# Tuning a nanobody against a Paenibacillus ANTAR regulator

The target was an ANTAR domain-containing response regulator from *Paenibacillus*, possibly just one domain of the protein. Its site combined a proline-rich loop (Ser18 to Pro25), a helical stretch (His29 to Leu33), and a second loop running into a helix (Pro109 to Ile116).

All structures and binding effects here were computed, and none has been tested experimentally.

Target: MHSLLVIKSEMFTFDNHSPKCAAPPAPEHILRLSGYQTEAAVTLEQASLPLQDADAFVLYVPISEYTDWRNRLTARKAAPVLWWCCEETSSQSAAACEDDVLPDGILSPSMTELEIHWSLHFSSRHFLASQHWKTEREQLQARIEERKWIDMAKEILSKLRGISESEAYDHLRKQAMNERKRIVDVATSIVKAYQLLHKSSLKG

Starting nanobody: QVQLQESGGGLVQPGGSLRLSCAASGSISRFNYMGWYRQPPGKQREWVATINSSDNTIYADSVKGRFAISRDNAKNTVYLQMNDLKPEDTAVYYCNAVGRNTNSWGQGTQVTVSS

Predicted starting complex, target first:
């Protein structure tokens, strides 16, 4: 039902010359026990085909490698990215505190089936909310930029025609209506035409 | 710290059967996962089978249908029943247990499948 792609770091190659090796049970096996379909990959090339079918990515990598892997995977497919937290992935001395490491969720080998289910569920919900918020932020930024163009056009019209900025806005609105354009399109045209005519004399 | 000790290995002919046991020094009911791994001669350790606290089981493709993992909480023991053994099943078999903040391994038991 849910397909998971597990990325495994090469530095976690199982060295079994000594039984004291602290190799964890493989994440893909624990996840399969919980009822998920899993694929594993060590390189981005191995990941390229299973990535298309993955509902989420599980990174079994040192915390220092998390962000690079996340960026490379999400550049190819937007999906929730979870970090497999265990002794080996968290024991890197260079990664004392990684405040910029922001997984959509954390999994660990000590989790039960129920804990894995809820962790994946909430990570998926967090991912969806983050995508929605990104869209809203982009829309707000576009509206701010649009306002800047309109304000510049109002200032130009007010100066050139000796009218109030309120009257300049009414001019922009009526012109946009008559030309069947957005107000920002009319404003942008006015600003660009003014700048072209006065290119060397504009000072901020 | 829970100690794990494997037993039941030995020499067996192809097509034969063995049952491995993994005795724990404490209660196994606290482990979320217990499993078997093996290391064939000159190769890396590979996964064989895992059982969780709900007795759900999974197997490597190479052993599915021939091996069965089980556990007995009263005896604090995990078993691997190995049937229809093949020469490629020759390896040192290791028991593993995972619980809260613990990941324990046994020392291994040798299984040799040879005519």
């Amino acid at each position: 039902m849910h397909s998971l792609l597990v990325i495994k770091s090469e530095m976690f190659t199982f060295d079994n010359h000594s039984p004291k090796c602290a190799a964890p049970p493989a994440p893909e096996h624990i996840l399969r026990l919980s009822g998920y379909q899993t694929e594993a990959a060590v390189t981005l090339e191995q990941a390229s085909l299973p990535l298309q079918d993955a509902d989420a990515f599980v990174l079994y990598v040192p915390i220092s490698e998390y962000t690079d892997w996340r960026n490379r995977l999400t550049a190819r497919k937007a999906a929730p990215v979870l970090w497999w937290c265990c002794e080996e992935t968290s024991s890197q001395s260079a990664a004392a505190c990684e405040d910029d490491v922001l997984p959509d969720g954390i999994l660990s080998p000590s989790m039960t089936e129920l804990e894995i289910h809820w962790s994946l569920h909430f990570s998926s919900r967090h991912f969806l909310a983050s995508q929605h918020w990104k869209t809203e932020r982009e829309q707000l930024q576009a509206r701010i930029e649009e306002r800047k163009w309109i304000d510049m056009a109002k200032e130009i019209l007010s100066k050139l025609r000796g009218i109030s900025e309120s009257e300049a806005y009414d001019h922009l609105r009526k012109q946009a209506m008559n030309e069947r354009k957005r107000i920002v399109d009319v404003a942008t045209s006015i600003v660009k035409a003014y700048q072209l005519l006065h290119k060397s004399s504009l000072k901020g | 710290q829970v100690q794990l000790q494997e037993s039941g290995g030995g020499l067996v002919q192809p097509g034969g059967s063995l049952r491995l046991s993994c005795a724990a020094s404490g209660s196994i009911s606290r482990f979320n996962y217990m499993g078997w791994y093996r290391q064939p001669p000159g190769k890396q350790r590979e996964w064989v089978a895992t059982i969780n606290s709900s007795d759900n089981t999974i197997y490597a493709d190479s052993v599915k249908g021939r091996f069965a993992i089980s556990r007995d909480n009263a005896k604090n023991t995990v078993y691997l029943q190995m049937n229809d053994l093949k020469p490629e099943d020759t390896a040192v078999y290791y028991c593993n247990a995972v619980g809260r903040n613990t990941n324990s391994w046994g020392q291994g038991t040798q299984v040799t499948v040879s005519s």

Numbering runs sequentially along each chain, without an antibody scheme. Every substitution was made in the nanobody, and each trial was compared with the parent, the best design up to that point.

## Trial 1: Valine in place of Ile58, tyrosine in place of Val98, isoleucine in place of Thr102

Ile58, in CDR2, lay against the target's His29, Arg32 and Leu33. In CDR3, Val98 touched target Pro25, while Thr102 had no lasting contact.

Predicted affinity was higher, and this design became the parent. Val58 kept only Leu33, Ile102 stayed clear of the target, and Tyr98 reached target Ala23, Pro24 and Pro109. Aromatic rings often pack well against proline, but this trial could not separate the substitutions' contributions.

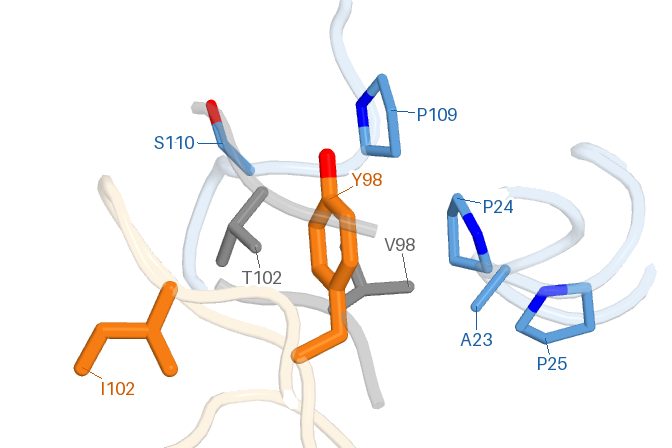
Tyrosine in place of Val98 and isoleucine in place of Thr102, with target Ala23, Pro24 and Pro109 (old side chains gray, new ones orange, target blue). Dashes in these pictures mark polar contacts in a single prediction; some don't hold up in repeat predictions, and the text doesn't count them.

## Trial 2: Tryptophan in place of Asn52

Asn52, in CDR2, hydrogen-bonded to the target's Glu113 and the backbone of its Leu33.

Predicted affinity fell sharply, and no reliable binding pose emerged. The bulky indole probably could not fit where the small amide had bridged those residues.

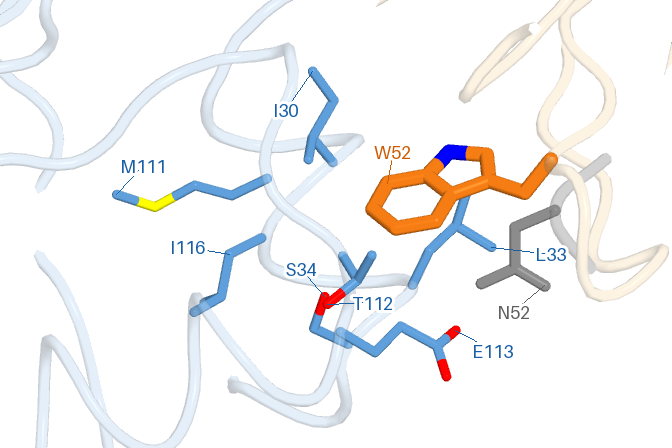
Tryptophan in place of Asn52, with target Leu33 and Glu113.

## Trial 3: Arginine in place of Tyr98

The parent's Tyr98 rested on target Ala23, Pro24 and Pro109.

With arginine, predicted affinity was far lower. Only the Pro24 contact survived at this position, suggesting that a flexible, charged side chain was a poor substitute for a ring on this nonpolar patch.

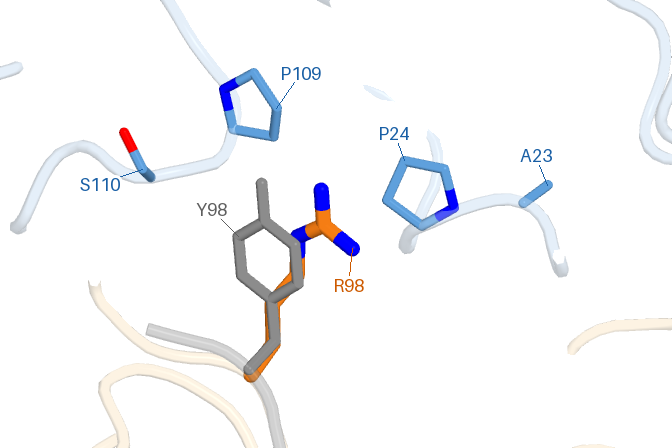
Arginine in place of Tyr98, with target Ala23, Pro24 and Pro109.

## Trial 4: Leucine in place of Asn96

Asn96, at the base of CDR3, only grazed target Ala23.

The substitution lowered predicted affinity. Leucine merely brushed target Ala22 and Ala23, while the nanobody's Trp105 picked up target Cys21. These contacts did not explain the decline.

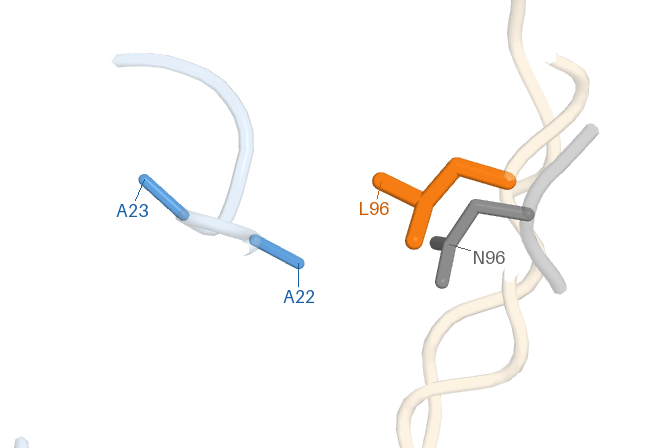
Leucine in place of Asn96, with target Ala22 and Ala23.

## Trial 5: Valine in place of Tyr98

This reversion removed the ring lying against target Ala23, Pro24 and Pro109.

Predicted affinity dropped. Valine hardly reached target Pro25 and Pro109, so it was probably too short to span both loops. Tyrosine therefore appeared to account for part of the first trial's gain.

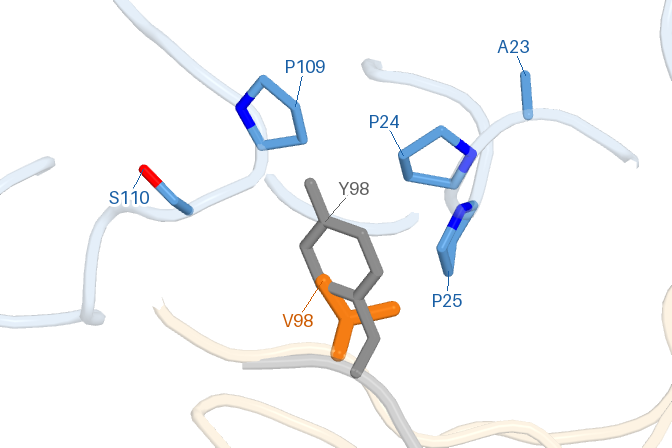
Valine in place of Tyr98, with target Pro24, Pro25 and Pro109.

## Trial 6: Serine in place of Asn103

Asn103, in CDR3, made glancing contact with target Ala23.

Predicted affinity was essentially unchanged, and the parent was kept. Serine settled against target Ala22, while the nanobody's Arg100 lost a salt bridge to target Glu115. Either small polar residue seemed acceptable here.

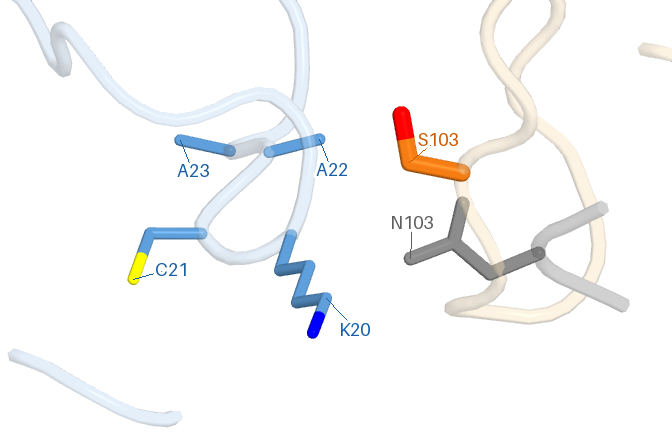
Serine in place of Asn103, with target Ala22 and Ala23.

## Trial 7: Lysine in place of both Asn96 and Tyr98, threonine in place of Asn103

Both asparagines skimmed target Ala23, and Tyr98 packed against that residue and target Pro24 and Pro109.

The variant had much lower predicted affinity and no dependable pose. Placing positive charges beside alanines and prolines may have been costly, though no single substitution could be blamed.

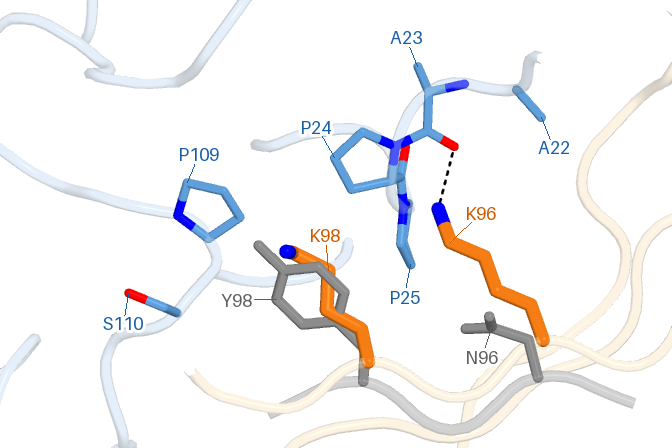
Lysine in place of Asn96 and Tyr98, with target Ala23, Pro24 and Pro109.

## Trial 8: Isoleucine in place of Val58

Val58 touched target Leu33, and this reversion added back a methylene group.

Predicted affinity came out lower. Isoleucine regained target His29 and Arg32, but the nanobody's Asn52 lost its hydrogen bonds to target Leu33 and Glu113. The extra bulk may have nudged CDR2 out of position.

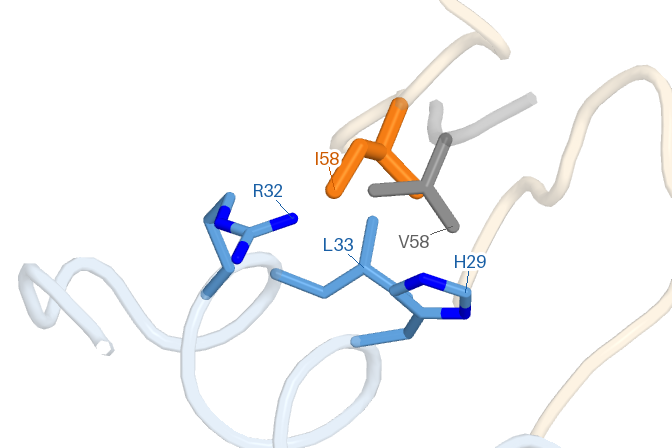
Isoleucine in place of Val58, with target His29, Arg32 and Leu33.

## Trial 9: Aspartate in place of Asn52

Asn52's amide linked target Glu113 with the Leu33 backbone, and aspartate has nearly the same shape.

The result was a steep fall in predicted affinity. Asp52 made neither hydrogen bond, and the nanobody's Ser54 also lost its bond to Glu113. A carboxylate lacks the amide's donor hydrogens and probably repelled the glutamate.

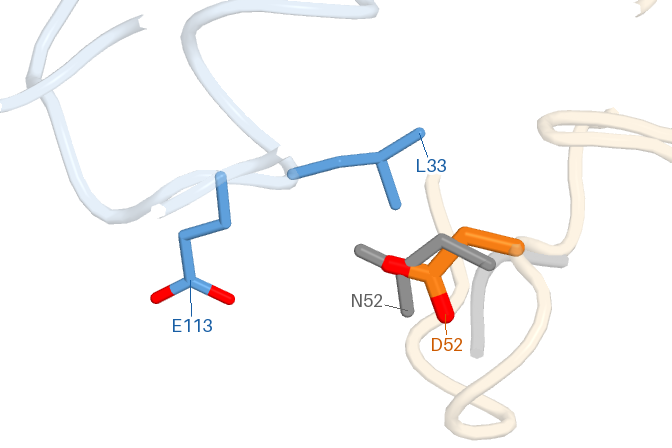
Aspartate in place of Asn52, with target Leu33 and Glu113.

## Trial 10: Isoleucine in place of Phe31

Phe31, in CDR1, had no persistent contact with the target.

Predicted affinity rose, making this the new parent. Ile31 also stayed off the target, and the nanobody's Asn32 even lost a hydrogen bond to the backbone of target Met111. The contacts offered no explanation, although an effect on CDR1's shape was possible.

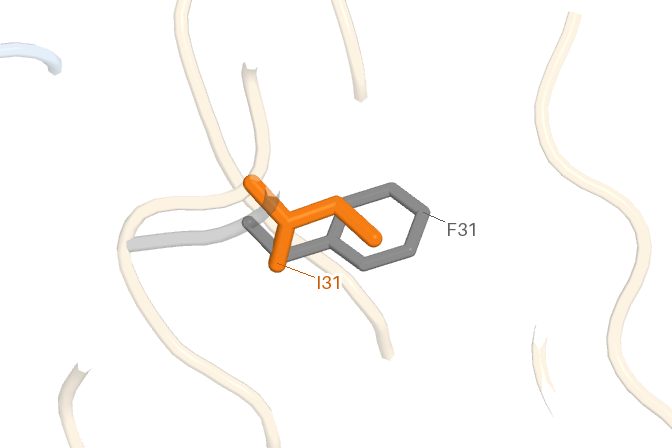
Isoleucine in place of Phe31, with no target residue near enough to draw.

## Trial 11: Leucine in place of Ile31, isoleucine in place of Val58, threonine in place of Ile102

Neither Ile31 nor Ile102 held a steady contact, while Val58 now touched target Arg32 and Leu33.

Together, the substitutions reduced predicted affinity. Positions 31 and 102 remained off the target, and Ile58 added target His29. The decline matched isoleucine's earlier result at 58, but the other substitutions could have contributed.

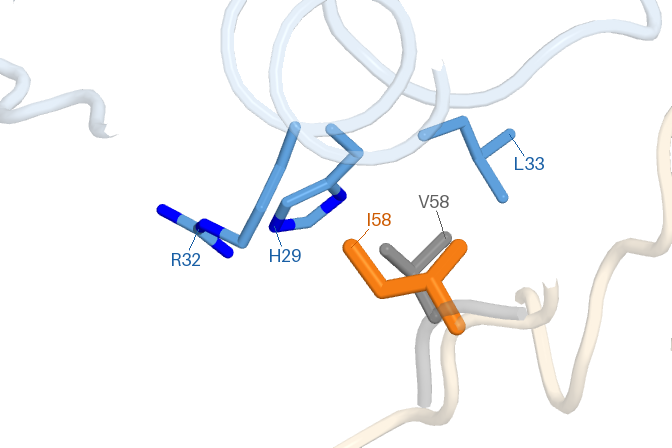
Isoleucine in place of Val58, with target His29, Arg32 and Leu33.

## Trial 12: Arginine in place of Tyr33, lysine in place of Tyr98, tyrosine in place of Asn103

Tyr33, in CDR1, packed against target Ile30 and Leu33 and hydrogen-bonded to the backbone of target Met111. Tyr98 covered target Ala23, Pro24, Pro109 and Ser110, and Asn103 grazed Ala23.

Predicted affinity was far below the parent's, with no convincing pose. Trading aromatic rings for charges on largely nonpolar surfaces was a plausible cause, though the effects were not separated.

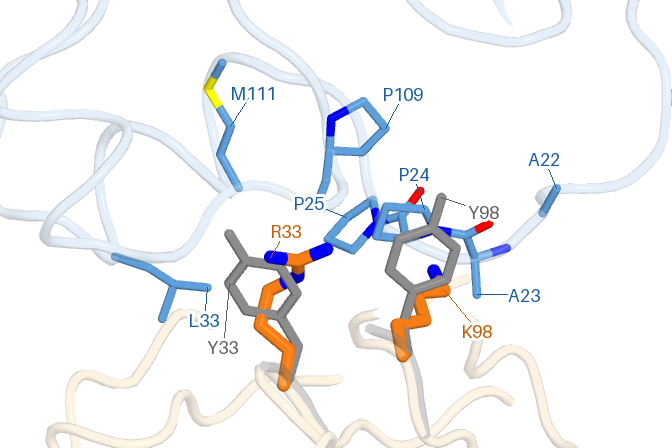
Arginine in place of Tyr33 and lysine in place of Tyr98, overlaid on the parent's pose, with target Pro24, Leu33, Pro109 and Met111.

## Trial 13: Tryptophan in place of Tyr98

Tyr98 spanned target Ala23, Pro24, Pro109 and Ser110.

The larger ring gave lower predicted affinity. Tryptophan kept the alanine and prolines but lost Ser110, suggesting that tyrosine's shape or hydroxyl mattered beyond its being aromatic.

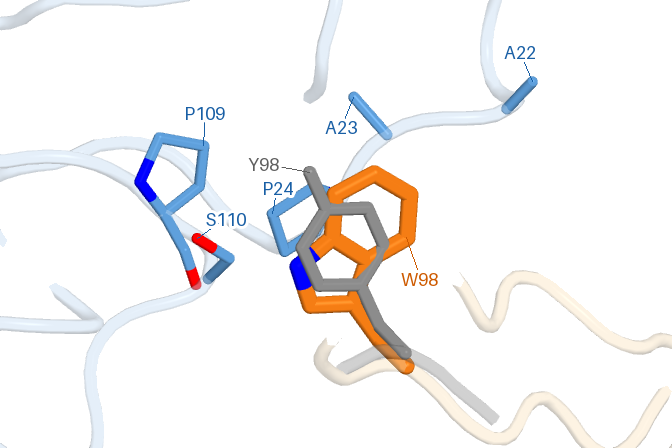
Tryptophan in place of Tyr98, with target Ala23, Pro24, Pro109 and Ser110.

## Trial 14: Arginine in place of Asn32, isoleucine in place of Val58, isoleucine in place of Gly99

Asn32 hydrogen-bonded to the backbone of target Ser110 and touched target Thr112. Val58 met target Arg32 and Leu33, and Gly99 brushed Ser110.

Predicted affinity was lower. The nanobody's Arg32 preserved the asparagine's contacts, Ile58 traded the target's Arg32 for His29, and Ile99 found no steady partner. The pose shifted and the nanobody's Tyr33 lost its bond to target Met111, perhaps because of the combined added bulk.

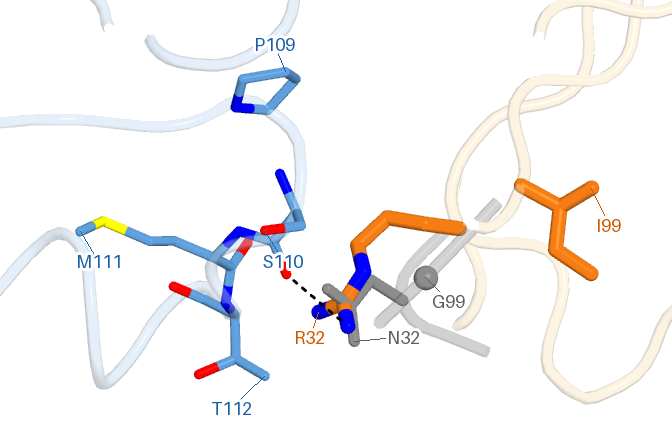
Arginine in place of Asn32 and isoleucine in place of Gly99, with target Ser110 and Thr112.

## Trial 15: Serine in place of Tyr33, threonine in place of Val58, serine in place of Gly99

Tyr33 contacted target Ile30, Leu33 and Met111, Val58 lay on target Arg32 and Leu33, and Gly99 skimmed target Ser110.

Predicted affinity plunged, and the pose could not be reliably placed. Removing nonpolar packing around Leu33 was a likely reason, though the substitutions were only tried together.

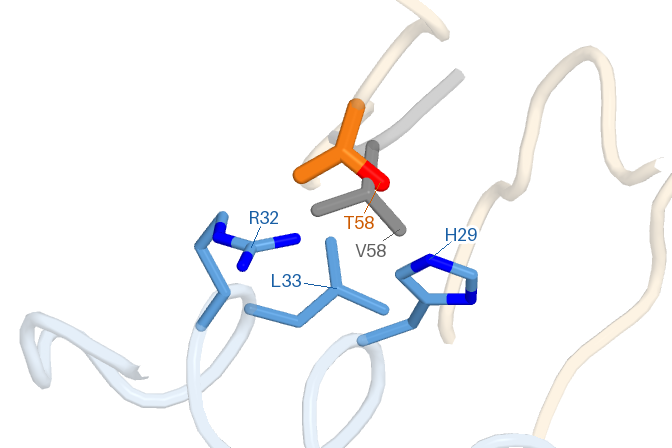
Threonine in place of Val58, with target His29, Arg32 and Leu33.

## What this target wants from a binder

The best design came from trial 10 and carried Ile31, Val58, Tyr98 and Ile102. Its predicted affinity was far higher than the starting nanobody's, and its interface was modelled with moderate confidence.

Final nanobody: QVQLQESGGGLVQPGGSLRLSCAASGSISRINYMGWYRQPPGKQREWVATINSSDNTVYADSVKGRFAISRDNAKNTVYLQMNDLKPEDTAVYYCNAYGRNINSWGQGTQVTVSS

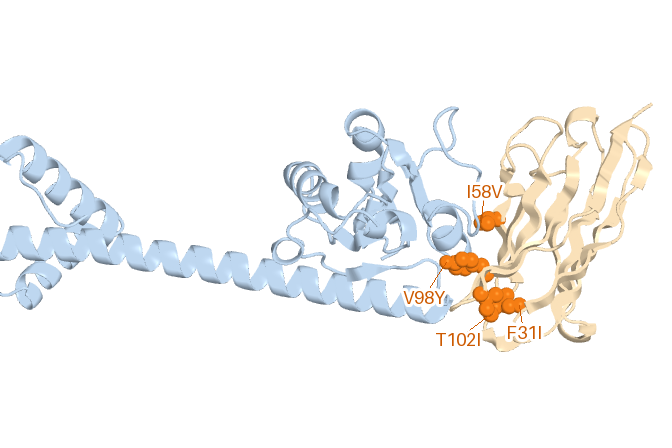
The final complex, with the target pale blue, the nanobody pale orange, and side chains that differ from the start as orange spheres.

The predictions favored tyrosine at nanobody position 98, lying across target Pro24 and Pro109, over valine, arginine or tryptophan. At 52 they favored a small, neutral amide bridging target Glu113 and the Leu33 backbone, and at 58 a compact valine beside Leu33. Tyr33 supplied both nonpolar packing and a hydrogen bond, although it was never replaced alone. Isoleucine was preferred to phenylalanine at 31 for unclear reasons, and the value of Ile102 remained unresolved.

The predictions argued against bulk or negative charge at 52, isoleucine at 58, leucine at 96, and positive charge against the target's prolines.